Reading a nanobody interface, edit by edit

The target is a DUF6894 domain-containing protein from Alphaproteobacteria: MAQYFLHVHNGTGFTRDEEGQDFADLTAARIGAIDGIRSILSEEVRSGALDLAGQVEVTDAAGHIALTLPFEEAVEIHRRSTTIEESL

The starting nanobody, numbered sequentially along its chain: EVQLLESGGGEVQPGGSLRLSCAASGSTFSTYAMSWYRQAPGKQREWVSTIYSSGFTQGAESVKGRFTISRDNAKNTLYLQMSSLRAEDTAVYYCARSKYGKFGRESDIDYWGQGTLVTVKP

Folding the sequences together gives this model.
Amino acid sequence: MAQYFLHVHNGTGFTRDEEGQDFADLTAARIGAIDGIRSILSEEVRSGALDLAGQVEVTDAAGHIALTLPFEEAVEIHRRSTTIEESL
Amino acid sequence: EVQLLESGGGEVQPGGSLRLSCAASGSTFSTYAMSWYRQAPGKQREWVSTIYSSGFTQGAESVKGRFTISRDNAKNTLYLQMSSLRAEDTAVYYCARSKYGKFGRESDIDYWGQGTLVTVKP
């Protein structure tokens, strides 16, 4: 178990995590961060916006950066071409 | 308003098993991170296990390999399968839901159940 802090940088600014959270390891912390990013983005989409420019900065208790996770890495974005075909 | 209703607590011998259930009311159970916490008499509440909306789970070192958290999104129900129970596991167990747009920290919890008592005889 290790304690990590999940800080958010996004369009509203910086949100520091002062509480921290216990994770089995850094892989678990990454998965927890991804879950939180998806939750943030889902809430924004309900308001009609999707801003992928943010990131989560994962630090240990000493403040050392263990992982930086861009919002865009937490989701897959799929765009299908819509082809308007005359003659067919 | 959300309600969380735990059940399945009871008295058990050391080495025994119990399955806790938490029935959740609300329209979007599947999108929330859900957790179990516990509080023994005279102690601070402590985290037991979390399941994320992705289905990923983690748990405290003290319960690793003995407790399994799961969820049934169709029934809006959270579970905790407890095995190899010890006297130290005696506590009131609480179901908890994290706020949407948050990371599942204890301070992110917006709804707590009333709790279900688990007693493991010494």

Every structure and binding outcome here is predicted by computation, not measured.

What does S107H do in the nanobody's CDR3 loop? Prediction: the modelled interaction gets much weaker than in the starting design, our first baseline. S107 hydrogen bonds to target E19 through both backbone and side chain. With histidine there, the nanobody cannot be placed reliably, perhaps because the ring cannot reproduce serine's short-range bond.

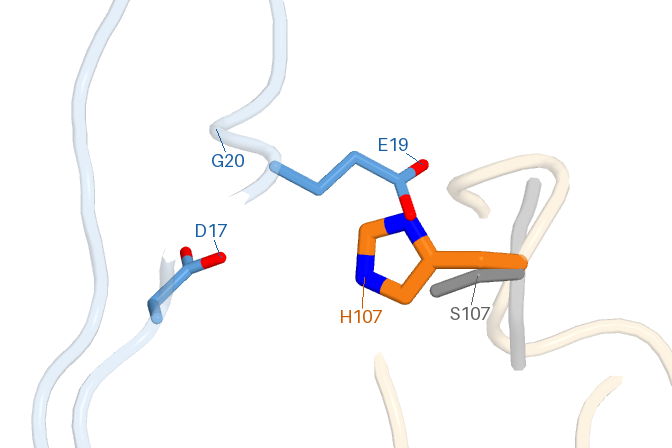
S107H laid onto the baseline pose, with the old side chain gray, the new one orange, and target D17, E19 and G20 blue. Dashes in these pictures mark polar contacts in a single prediction; the text counts only contacts that most of the models share.

What about a smaller residue there, S107G? Prediction: this is also expected to be a much weaker binder, with no dependable pose. Glycine adds no bulk, so crowding cannot explain both results. The shared loss is the hydroxyl, which suggests that its bond to target E19 matters.

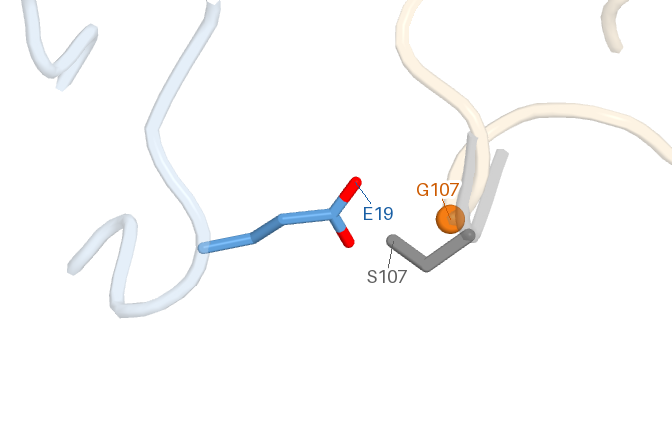
S107G on the baseline pose, beside target E19.

How does Y52F+Y100D fare? Prediction: the modelled interaction weakens sharply. In the baseline, Y52 of CDR2 rests against target G32 and D35, and Y100 of CDR3 against target S42 and E43. One edit removes a hydroxyl and the other trades a ring for a charge, but the resulting complex is too uncertain to show which matters.

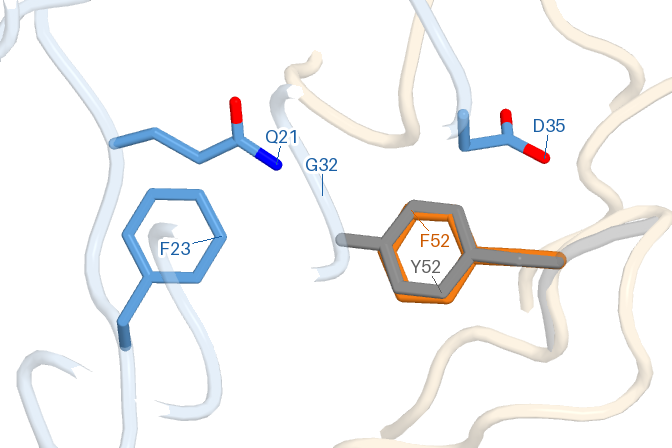
Y52F on the baseline pose, near target F23, G32 and D35.

And Q58N+Y100D+E106R? Prediction: the modelled interaction gets stronger, and this becomes the baseline. In CDR2, N58 keeps glutamine's contact with target F23 and adds hydrogen bonds to the target backbone at D22 and A24. D100 forms a salt bridge with target R46, though it sits near the like charge of E43. R106 retains the bond to target E19, which uses the binder's backbone, while framework W47 loses contact with target M1. The new bonds may outweigh the costs, but no edit is isolated.

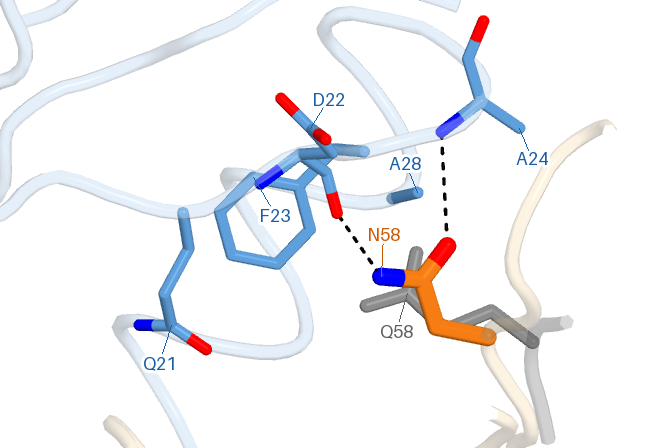
Q58N beside target D22, F23 and A24.

What follows from S54F+R105G+R106P? Prediction: a far weaker binder is expected, and no clear pose emerges. S54 in CDR2 only grazes target D35, but R105 lies against target D17, E19 and Q21 and forms a salt bridge with D17. Glycine removes that side chain, and proline restricts the neighboring backbone that bonds to target E19. Either could unsettle CDR3.

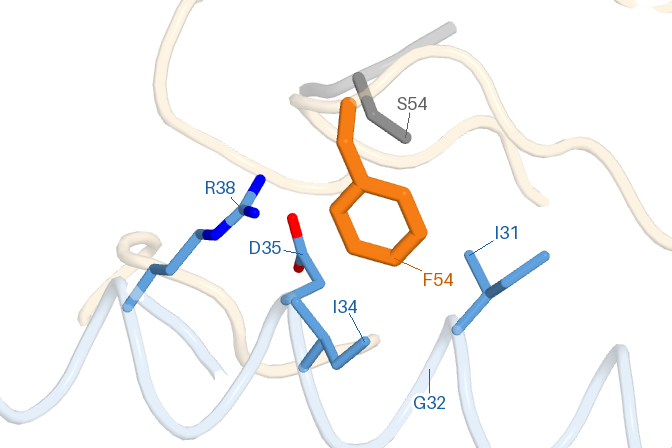
S54F on the baseline pose, near target I31, D35 and R38.

Where does N58Q+D100S lead? Prediction: to a stronger modelled interaction and a new baseline, now Y100S+E106R relative to the start. Q58 still touches target F23 and bonds to the D22 backbone, though not to A24. S100 gives up the salt bridge but hydrogen bonds to target S39 and E43, and W47 regains target M1. A neutral hydroxyl plausibly suits target E43 better than another negative charge does, although the two edits share the result.

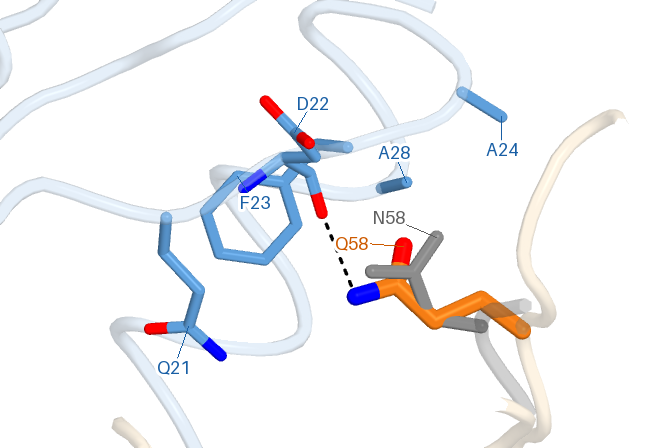
N58Q beside target D22, F23 and A24.

What happens with Y52L+S54H+F56I, all in CDR2? Prediction: the modelled interaction gets much weaker. Baseline Y52 covers target G32 and D35, F56 covers target A28 and I31, and S54 makes little contact. Branched side chains may fit this helical surface less well than flat rings, but there is no trustworthy pose to check.

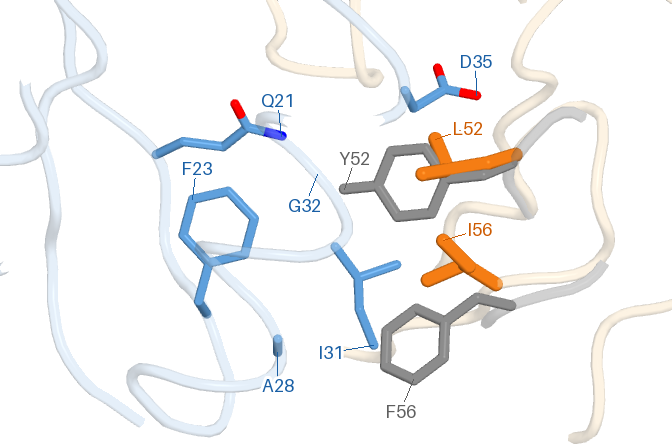
Y52L and F56I on the baseline pose, with target A28, I31, G32 and D35.

How about F103M+R105H in CDR3? Prediction: this variant is expected to bind far more weakly, and its placement is unresolved. F103 nestles among target L6, V8, A33, G36, I40 and V56, a hydrophobic pocket between helix and strands, while its backbone bonds to target Q21. Flexible methionine may fill the pocket less well, and the shorter, mostly neutral histidine is unlikely to keep the salt bridge to target D17.

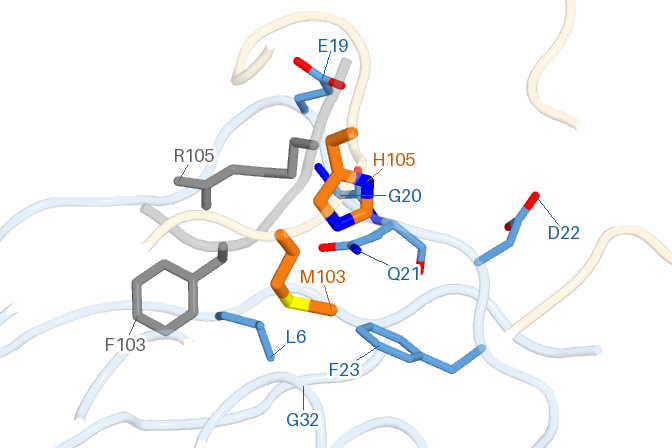
F103M and R105H on the baseline pose, near target L6, E19 and Q21.

What does Y52D+K102R+S107I bring? Prediction: a much weaker modelled interaction, without a settled pose. Aspartate would replace a ring with a negative charge beside target D35, and isoleucine removes the hydroxyl that bonds to target E19. K102 only brushes target G36 and S39, so its conservative edit seems the least likely cause.

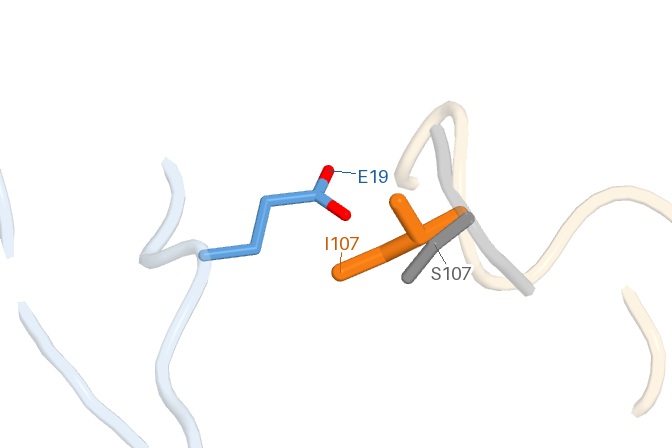
S107I on the baseline pose, beside target E19.

How does Y52R+F103Y compare? Prediction: the modelled interaction is far weaker than the baseline's. Arginine puts a flexible, charged chain where Y52 meets target G32 and D35, and tyrosine brings a hydroxyl to the pocket that holds F103. Burying that hydroxyl could be costly, though the new contacts cannot be read reliably.

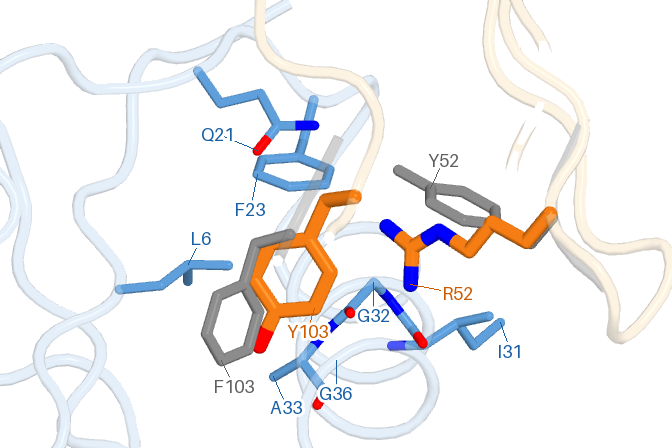
Y52R and F103Y on the baseline pose, with target L6, G32, A33 and G36.

What of three tyrosines, S100Y+F103Y+R105Y? Prediction: a much weaker binder is expected, with no convincing placement. The edits replace the serine that bonds to target S39 and E43, make the pocket ring more polar, and remove the charge paired with target D17. Their separate effects are unknown.

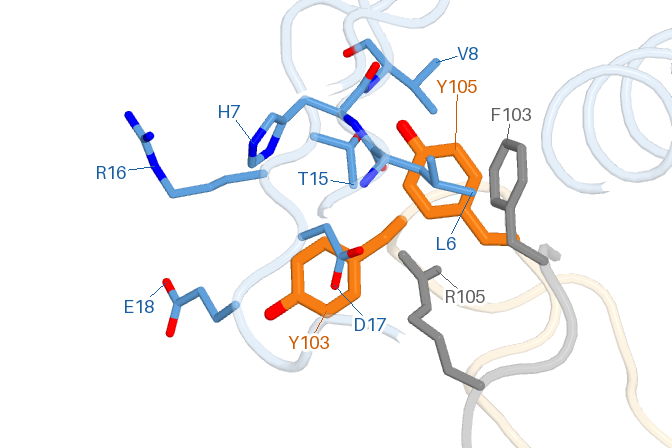
F103Y and R105Y on the baseline pose, near target L6, V8 and D17.

What does F103E do alone? Prediction: the modelled interaction gets much weaker, and the pose becomes uncertain. This trial isolates position 103. Glutamate would lose the ring's packing against target L6, V8, I40 and V56 and bring a charge into nonpolar surroundings, a likely reason for the drop.

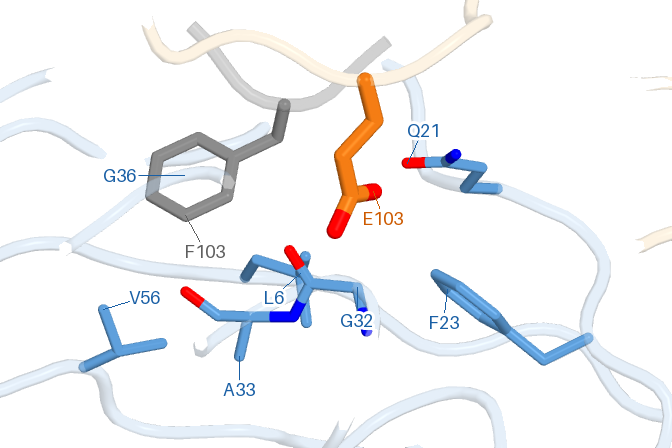
F103E on the baseline pose, among target L6, A33, G36 and V56.

And the neighboring pair, G101Y+K102T? Prediction: expected binding is far weaker. G101 makes a backbone hydrogen bond to target S39, whereas K102 hardly engages the target. A large ring may obstruct the loop's close approach to the helix, but the variant's pose is too doubtful to confirm it.

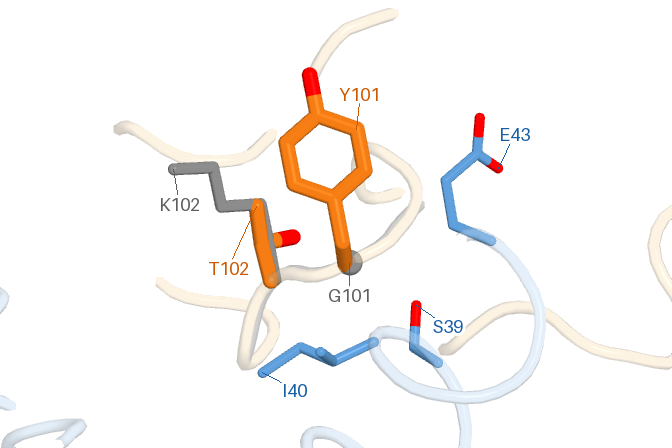
G101Y and K102T with target S39, I40 and E43.

What happens with A33I in the nanobody's CDR1? Prediction: this is expected to be a stronger binder, and it becomes the baseline. Isoleucine, like alanine before it, only skims target D35, so its direct contacts do not explain the gain. However, binder S54 gains a backbone hydrogen bond to that same aspartate. The larger side chain may help by positioning CDR2.

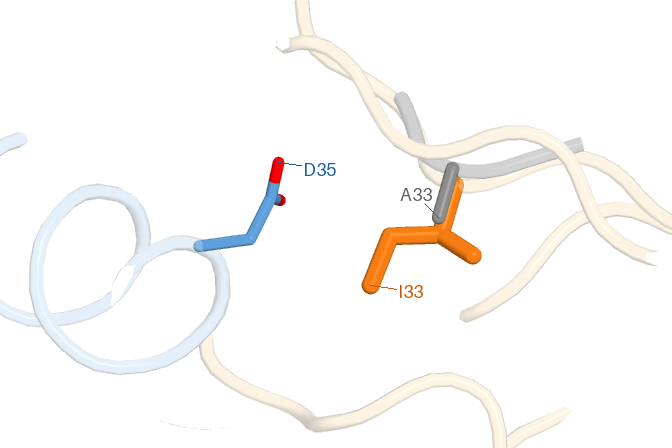
The nanobody's A33I edit near target D35.

How does F56L+Q58Y turn out? Prediction: the modelled interaction weakens greatly. L56 keeps contact with target I31 but loses A28. Y58 still lies against target F23, but exchanges the baseline's bond to the target A24 backbone for one to Q21. Reduced helix coverage, the exchanged bond, or both could be responsible.

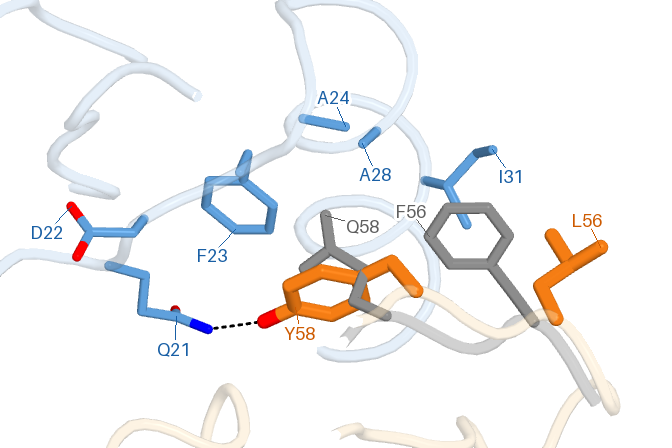
F56L and Q58Y with target Q21, F23, A24, A28 and I31.

What comes of Y52F+Q58N+G101T? Prediction: a much weaker binder is expected. F52 adds target F23 to its contacts, N58 bonds to the target backbone at D22 instead of A24, and S54 gains another bond to target D35. T101 keeps the bond to target S39 and now touches I40 and E43. Meanwhile, F103 loses target I40 and W47 loses target M1. Threonine may disturb the seating of F103, a cost the added contacts might not repay.

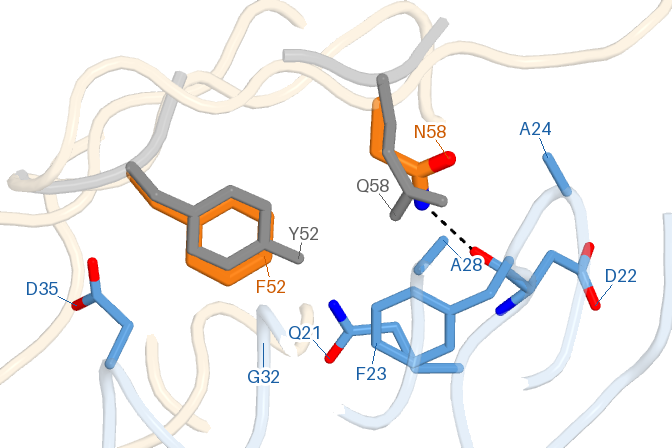
Y52F and Q58N with target D22, F23, A24, G32 and D35.

What is the effect of I33L+F103Y+R105S? Prediction: the modelled interaction gets far weaker, leaving no reliable pose. Leucine alters a position with little direct contact, tyrosine again adds polarity at the pocket, and serine cannot replace arginine's reach or its salt bridge to target D17. The CDR3 edits seem the likelier causes.

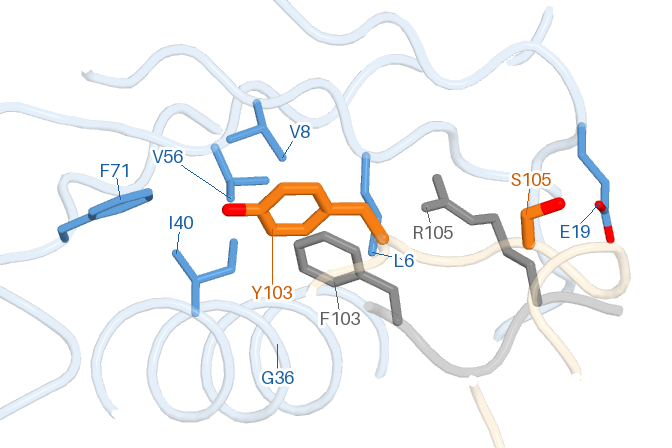
F103Y and R105S on the baseline pose, near target L6, V8, E19 and I40.

The best design overall carries A33I+Y100S+E106R. It has a confidently predicted interface and is expected to be a much stronger binder than the start.

Its sequence: EVQLLESGGGEVQPGGSLRLSCAASGSTFSTYIMSWYRQAPGKQREWVSTIYSSGFTQGAESVKGRFTISRDNAKNTLYLQMSSLRAEDTAVYYCARSKSGKFGRRSDIDYWGQGTLVTVKP

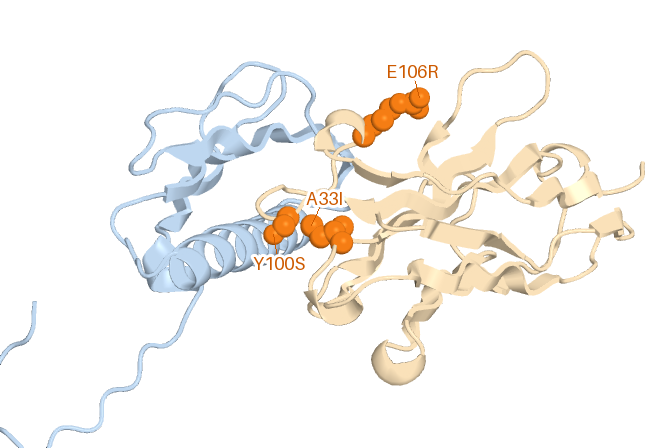
The whole final complex, with the target pale blue, the nanobody pale orange, and side chains that differ from the start as orange spheres.

So what does this target want? The predictions favor a CDR3 with phenylalanine at 103 in the hydrophobic pocket and serine at 107 bonding to target E19, both supported by single edits. They also favor keeping arginine at 105 beside target D17, glycine at 101 against the helix, and the aromatic Y52 and F56 in CDR2, though these were only changed in combinations.

Around that core, the best model has S53 and S54 bonding to target D35, Q58 reaching the target backbone, and the backbone of R106 bonding to target E19. It places a small, neutral serine at 100 beside target E43, and benefits from isoleucine at binder position 33, probably indirectly. The predictions argue against charge or added polarity at 103, losing the hydroxyl at 107 or the charge at 105, and adding bulk at 101.